# Design review of a minibinder against an E2 ubiquitin-conjugating enzyme

The target is a eukaryotic E2 ubiquitin-conjugating enzyme.

Target sequence: MSTSVPQKALSKIATNRLHKELKEWENNPPAGFKHRPTDNLQRWIIEVSGAPGTLYANEQFQLQVDFPEHYPMEAPQVIFIHNPPFHPHVYSNGHICLDILYDSWSPAMTVSSICISILSMLSSSTVKMRPPDNDRYVRNCRNGRSPKDTRWWFHDDKV

Starting binder sequence: MKEIEKLIKEAYKIIRKSKDYPKLKRRFEQFLPLLASSDESEEEIYEEIQQAKKYFEEKVRKENQ

Predicted complex (target, then binder):
Amino acid sequence: MSTSVPQKALSKIATNRLHKELKEWENNPPAGFKHRPTDNLQRWIIEVSGAPGTLYANEQFQLQVDFPEHYPMEAPQVIFIHNPPFHPHVYSNGHICLDILYDSWSPAMTVSSICISILSMLSSSTVKMRPPDNDRYVRNCRNGRSPKDTRWWFHDDKV
Amino acid sequence: MKEIEKLIKEAYKIIRKSKDYPKLKRRFEQFLPLLASSDESEEEIYEEIQQAKKYFEEKVRKENQ
């Protein structure tokens, strides 16, 4: 169901970085995550297992990670696909409101660190609900706007 | 060595032109120590900084559209 994102070829820096990250995942995959092999290096599909003792225990989710040409200078696009978890920072279209994916991105971050942060976000919740502005946000995205073109207007992006 | 330093200065000149100057400056400053602590050769480091410079040039170019 996910959209087909036009892909620009990865830069040399992005390719080298992704090969290093793939090797790291093969040697020491983060607990609770499984990378599903694809024929496209620029798109990772990652299975996420909800942590025991949380609202998401025994639940599975899928993340889609799309790498831009200039990764890691630019953050990858990370969304939940198919059945996104109900969470105050996860929209029904799978978009994730987490600052490290946008303005707080650092080139020192990896796919593994992103995944761990997302699981931490899920695990800390005491409620299963959509963000209060879900319907308005999803409508605006349907007007043809890319997740990368969306400005996060809640408290961090008003300047 | 001086070529890398010159390239870093050129990148900062481009970043200063951006409407997103504080964010781009912060990211570049976070990027540079990763290269310094890596086992990459000087030639590889030069290429990585050059790619970062291209990213900044594209960012500024898009802002002018």
């Amino acid at each position: 169901m996910s959209t087909s994102v036009p892909q620009k070829a990865l830069s040399k820096i992005a390719t080298n970085r992704l090969h290093k990250e793939l090797k790291e995942w093969e040697n020491n995959p983060p607990a609770g995550f499984k990378h599903r092999p694809t024929d496209n290096l620029q798109r990772w599909i990652i299975e996420v297992s909800g942590a025991p003792g949380t609202l998401y225990a025994n639940e599975q989710f899928q993340l889609q990670v799309d790498f831009p040409e200039h990764y890691p200078m630019e953050a990858p696009q990370v969304i939940f696909i198919h059945n996104p978890p109900f969470h105050p920072h996860v929209y029904s279209n799978g978009h994730i409101c987490l600052d490290i994916l946008y303005d707080s991105w650092s080139p020192a971050m990896t796919v593994s660190s992103i995944c761990i942060s997302i699981l931490s976000m899920l695990s800390s919740s005491t409620v299963k609900m959509r963000p209060p502005d879900n319907d308005r946000y999803v409508r605006n995205c349907r007007n043809g706007r890319s997740p990368k073109d969306t400005r996060w207007w809640f408290h961090d992006d008003k300047v | 060595m001086k070529e890398i330093e010159k390239l870093i200065k050129e990148a900062y000149k481009i970043i200063r032109k951006s409407k997103d100057y504080p964010k781009l400056k912060r990211r570049f400053e976070q990027f540079l120590p990763l290269l310094a602590s890596s086992d990459e050769s000087e030639e590889e480091i030069y290429e990585e900084i050059q790619q970062a410079k291209k990213y900044f040039e594209e960012k500024v170019r898009k802002e002018n559209q």

All structures here are computed models of the binder with its target, so every binding outcome is a prediction rather than a measurement.

## The edge at target His70

Trial 1 changes Glu58 to Ile in binder helix 3 and gives a poorer predicted binder than the starting design, which remains the reference (the best design so far). Glu58 lies near the like charge of target Glu69 but hydrogen-bonds to target His70. Isoleucine removes the charge and only grazes His70, suggesting that the polar contact is worth more than any relief from repulsion.

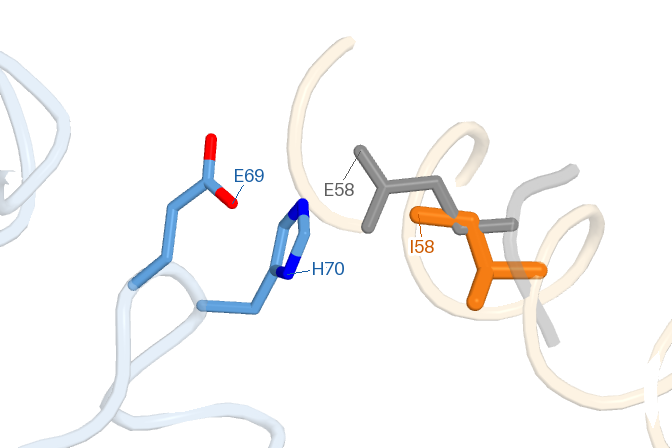
Glu58 to Ile beside target Glu69 and His70, with the old side chain in gray, the new one in orange and target residues in blue. In every panel, a dashed line is a polar contact in that particular model; only those that persist from model to model count as bonds in the text.

## The target loops around Met73 and Pro107

In trial 2, Arg27 to Val in helix 2 leaves predicted binding about the same, and the reference stands. The arginine hydrogen-bonds to the backbone of target Met73, Tyr102 and Trp105 and rests against Trp105 and Pro107. Valine offers only nonpolar contact with Met73 and Pro107, which may compensate for the lost bonds. Nearby, binder Lys23 trades its salt bridge with target Asp103 for a hydrogen bond to the Tyr102 backbone.

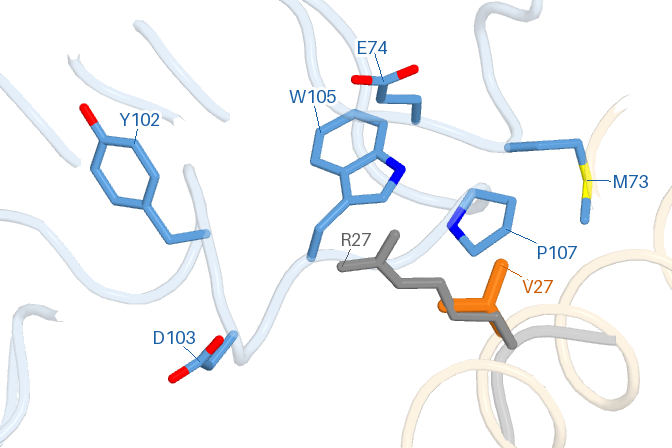
Arg27 to Val, with target Met73, Glu74, Tyr102, Asp103, Trp105 and Pro107.

Trial 3, Phe56 to Met in helix 3, has little effect on expected affinity and is not kept. Both side chains lie against target Met73, so a flexible hydrophobic residue seems able to stand in for the ring. Binder Arg27 and Ala52 gain contact with Met73, while binder Arg26 and Glu58 lose their hydrogen bonds to the target's Asp103 backbone and His70, respectively.

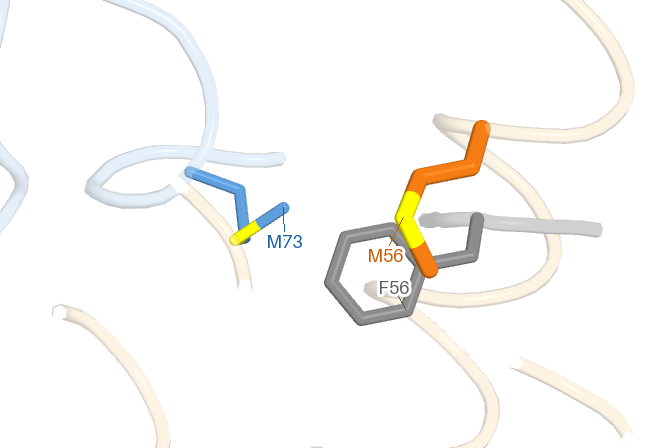
Phe56 to Met next to target Met73.

Trial 4 combines Phe31 to Ile in helix 2 with Gln51 to Met in helix 3, and the pair is predicted to diminish binding. Ile31 still meets target Met73 and Pro107, but Met51 gives up the glutamine's contact with target Ile13 and only brushes Ser11 and His70. Binder Leu34 loses target Pro107 and binder Glu58 loses its bond to His70, although binder Tyr55 gains a hydrogen bond to target Glu74. Looser packing is a plausible cause, but it cannot be assigned to either substitution.

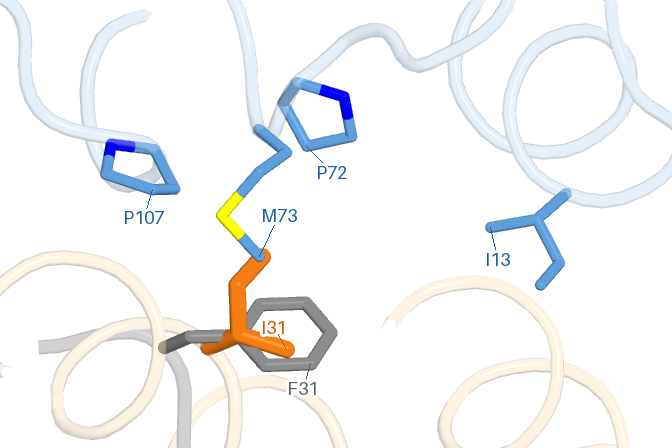
Phe31 to Ile among target Ile13, Pro72, Met73 and Pro107.

Pairing Phe31 to Ile with Phe56 to Trp, trial 5 yields a far poorer predicted binder. Both original phenylalanines touch target Met73, and shrinking one while enlarging the other may spoil the fit around it. The model cannot place this variant reliably, so there are no new contacts to check that idea against.

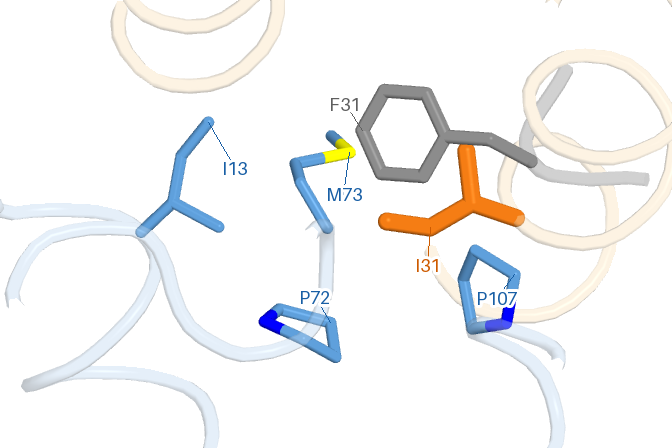
Phe31 to Ile, one of the paired substitutions, with target Ile13, Pro72, Met73 and Pro107.

Trial 6 changes Arg27 to Lys, which is expected to reduce affinity sharply. Lysine keeps the backbone bond to target Met73 and the contact with Pro107, but loses Tyr102 and Trp105. Binder Phe31 and Leu34 also come off Pro107, and binder Arg26 releases the target's Asp103 backbone, while binder Glu40 gains a hydrogen bond to target Asn16. Positive charge alone is evidently not enough. Since valine is tolerated with none of the arginine's bonds, the damage may lie in the disturbed packing of the neighbors.

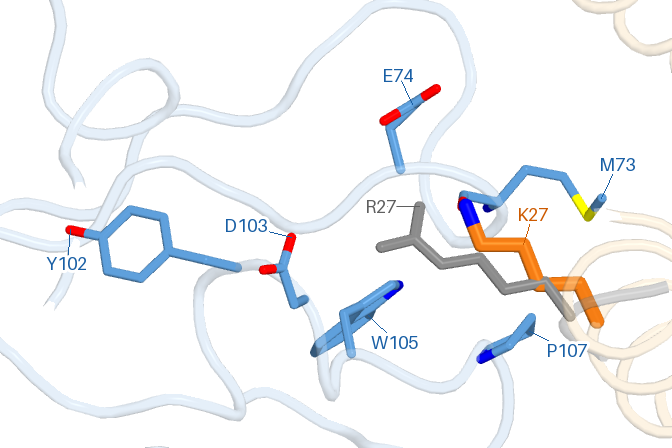
Arg27 to Lys facing target Met73, Tyr102, Trp105 and Pro107.

## Target Ser106, Ile13 and the neighboring loop residues

Trial 7 makes two substitutions, Gln30 to Glu in helix 2 and Glu48 to Gln in helix 3, which together are predicted to boost binding. Glu30 retains the hydrogen bond to target Ser106 but not the glutamine's contact with Pro107, and residue 48 lies against target Ile13 before and after. A carboxylate may accept the serine's hydrogen bond more strongly, and a neutral amide may be easier to hold beside isoleucine. The contacts do not show which matters. This variant becomes the reference, and both substitutions carry forward.

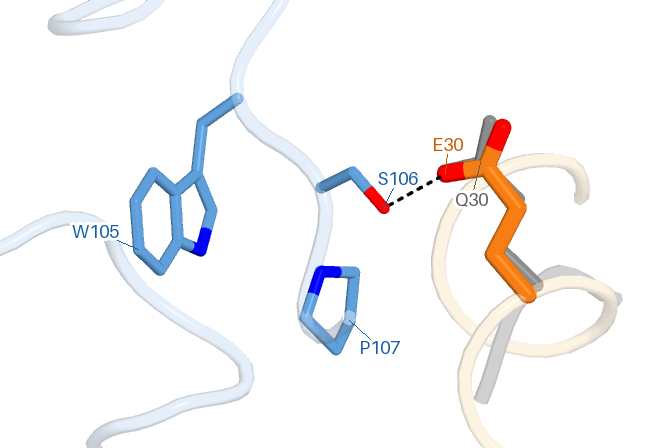
Gln30 to Glu beside target Trp105, Ser106 and Pro107.

With Arg27 to Phe, trial 8 produces a much poorer predicted binder than the new reference. No dependable bound arrangement emerges, so the explanation is tentative. A rigid ring cannot reproduce the arginine's bonds to the backbone of target Met73, Tyr102 and Trp105 and, unlike the small valine, may be too bulky to sit between these loops.

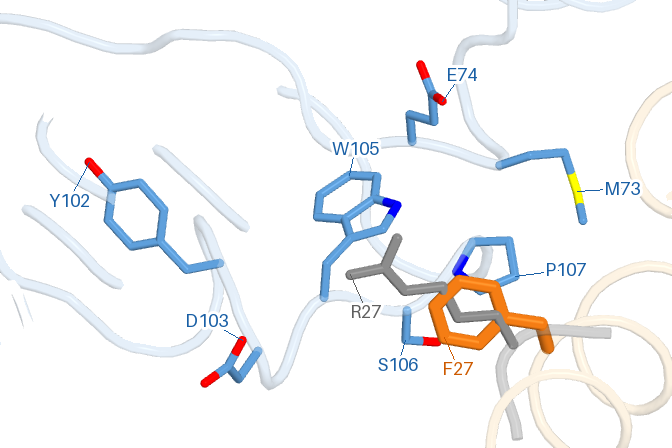
Arg27 to Phe, with target Met73, Tyr102, Trp105, Ser106 and Pro107.

Trial 9 changes Glu30 to Thr and Phe31 to Ile, a combination expected to reduce affinity. Thr30 exchanges the hydrogen bond to target Ser106 for contact with Pro107 and Ala108, while Ile31 keeps Pro107 and shifts from Met73 to Pro72. Binder Arg26 loses its backbone bonds to target Asp103 and Trp105, and binder Arg27 loses its bond to Tyr102. Binder Leu35, Glu40 and Gln48 pick up target Ile13, Asn16 and Lys12, respectively, apparently without making up for the weakened hydrogen bonding along the loop.

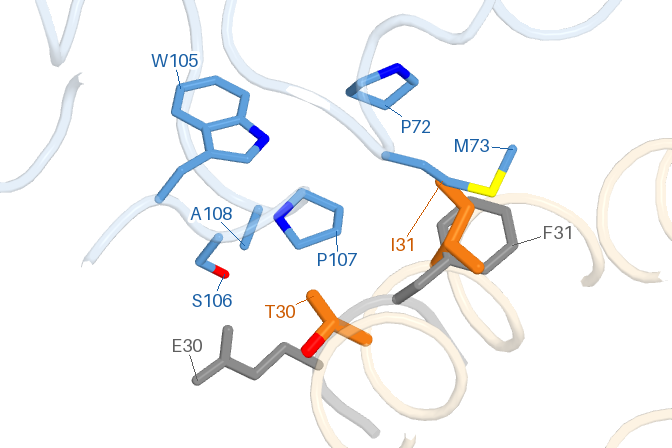
Glu30 to Thr and Phe31 to Ile, with target Pro72, Met73, Ser106, Pro107 and Ala108.

In trial 10, Leu34 to Ile in helix 2 makes no appreciable difference to predicted binding, so leucine stays. Either isomer covers target Pro107 and Ala108, which suggests that this small nonpolar patch is indifferent to where the side chain branches.

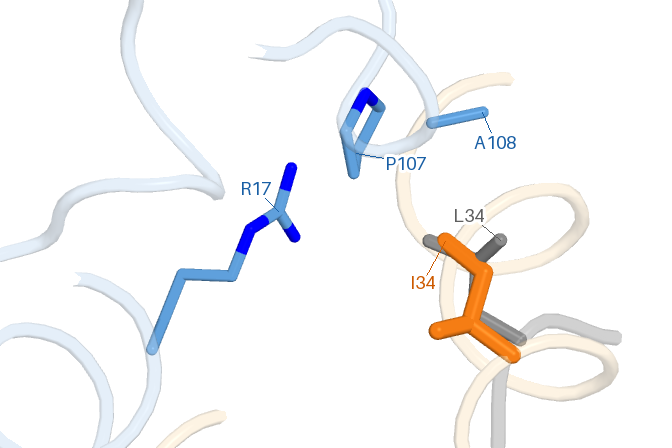
Leu34 to Ile near target Arg17, Pro107 and Ala108.

## The hydrophobic surface at target Met73 and Ile13

Trial 11 tests Phe56 to Trp alone, and it is predicted to diminish binding greatly. Tryptophan still touches target Met73, but the adjacent binder Tyr55 no longer does. That modest change hardly accounts for so large an effect. Given that methionine is tolerated here, the larger indole may crowd its surroundings, and it could have contributed to the outcome of trial 5.

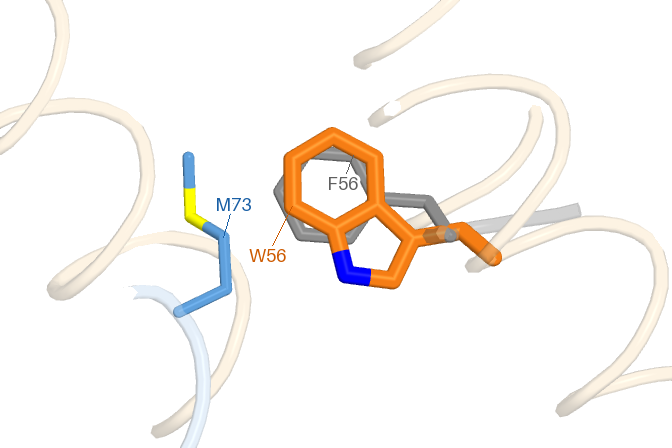
Phe56 to Trp next to target Met73.

Trial 12 joins Ala52 to Met with Glu58 to Leu, both in helix 3, and expected affinity stays about level, leaving the reference in place. Where alanine scarcely reaches target Met73, methionine lies against both Met73 and Ile13. Leu58 has no stable partner, whereas the glutamate lightly touches target His70 in this reference. Binder Arg27 gains Met73 and binder Phe31 gains Ile13, while binder Leu34 loses target Ala108 and binder Gln51 loses Ile13. Gains and losses may cancel, though the separate effects are unknown.

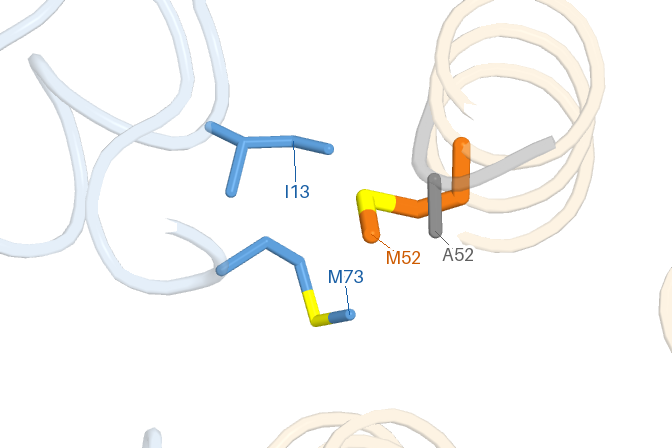
Ala52 to Met with target Ile13 and Met73.

Phe31 to Val, in trial 13, makes a poorer predicted binder. Valine keeps contact with target Met73 and Pro107, yet binder Leu34 loses both Pro107 and Ala108. Binder Glu40 swaps a salt bridge with target Lys20 for a hydrogen bond to Asn16, and binder Arg27 and Glu30 gain contact with Met73 and Pro107, respectively. This single substitution suggests that the phenyl ring supplies bulk that keeps helix 2 seated, in line with the Ile31 variants.

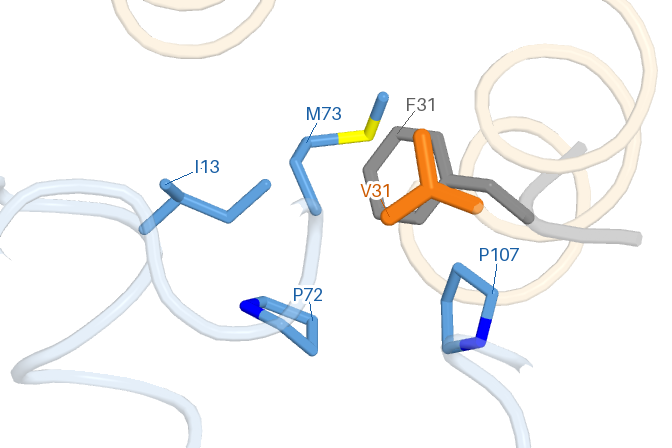
Phe31 to Val among target Ile13, Pro72, Met73 and Pro107.

Trial 14 brings together Phe31 to Lys and Phe56 to Trp and is expected to reduce affinity severely. The variant's position on the target is too uncertain to read contacts from. A charge where the phenyl ring met target Met73 and Pro107 is probably costly, but Trp56 causes a large predicted loss by itself, so the lysine's share cannot be judged.

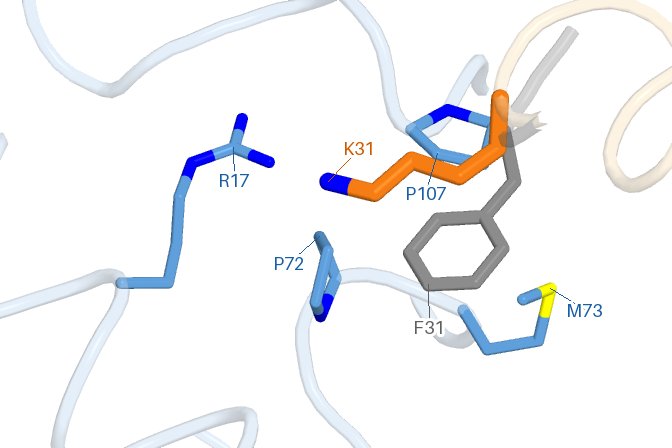
Phe31 to Lys, with the variant laid onto the reference pose beside target Arg17, Pro72, Met73 and Pro107.

Trial 15 changes Ala52 to Leu, which is expected to enhance affinity. Leucine spans target Ile13 and Met73, where alanine only skims Met73. Binder Arg27 gains Met73 and binder Phe31 gains Ile13, although binder Leu34 loses target Ala108. The likely benefit is a filled hydrophobic gap. Met52 reaches the same residues in trial 12 without a net gain, so either leucine's shape fits better or the accompanying Leu58 masks a benefit there. Leu52 is kept, and this variant becomes the reference.

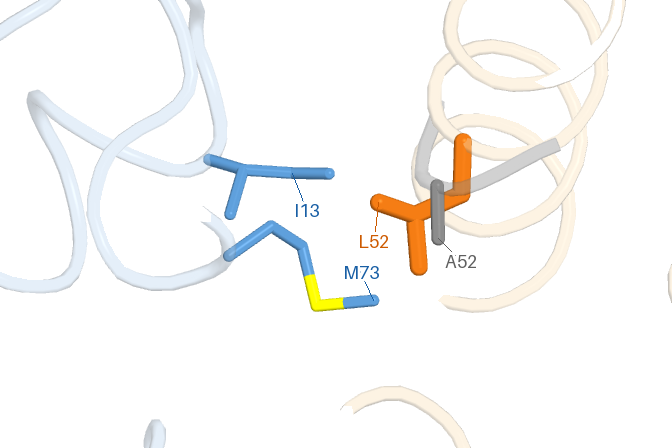
Ala52 to Leu with target Ile13 and Met73.

## The polar contacts at target Asp103 and Asn16

In trial 16, Arg26 to Gln in helix 2 and Glu40 to Asn in a binder loop are together predicted to diminish binding. Arg26 hydrogen-bonds to the backbone of target Asp103 and Trp105, whereas the shorter glutamine finds no lasting contact. Asn40 loses the glutamate's hydrogen bond to target Asn16 and only just reaches Lys20. Both substitutions remove a charge and shorten a side chain, and either could account for the loss.

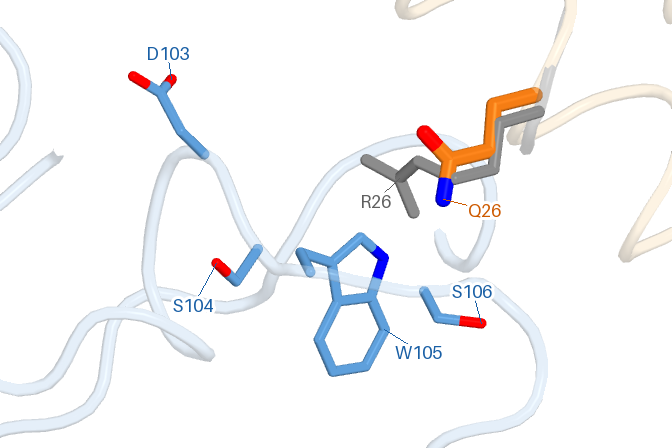
Arg26 to Gln beside target Asp103, Ser104, Trp105 and Ser106.

## What this target wants from a binder

The best design overall is the reference from trial 15. It carries Gln30 to Glu, Glu48 to Gln and Ala52 to Leu, and is a far better predicted binder than the starting design, with a confidently modeled interface.

Final binder sequence: MKEIEKLIKEAYKIIRKSKDYPKLKRRFEEFLPLLASSDESEEEIYEQIQQLKKYFEEKVRKENQ

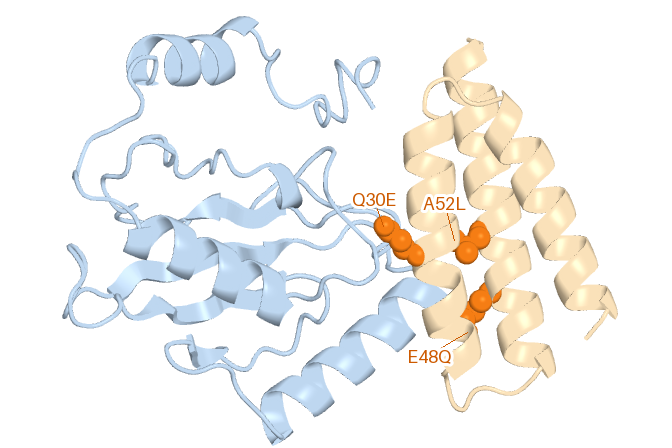
The whole final complex, with the target in pale blue, the binder in pale orange and side chains that differ from the start as orange spheres.

The predictions favor a closely fitted hydrophobic cluster around target Met73, extending to Ile13 and Pro107. Binder Phe31 touches all three, Leu52 bridges Ile13 and Met73, and Phe28 and Tyr55 add aromatic contact with Met73, though those two are untested. Size appears to matter: phenylalanine is preferred at binder position 31 and leucine over alanine at 52, while 56 accepts phenylalanine or methionine and 34 accepts leucine or isoleucine.

Around that cluster, the models favor hydrogen bonds to the target loop from Tyr102 to Ser106. Binder Arg26 and Arg27 engage its backbone, Lys23 pairs with target Asp103, and Glu30 bonds to target Ser106. On the target's nearby helix, Ile13 meets binder Gln48 and Asn16 meets binder Glu40. The support for Glu30 with Gln48, and for Arg26 with Glu40, comes from paired substitutions.

The predictions argue against tryptophan at binder position 56, smaller aliphatic residues at 31, and lysine or phenylalanine at 27, even though valine is tolerated there. They also give no reason to replace Glu58 with a hydrophobic residue.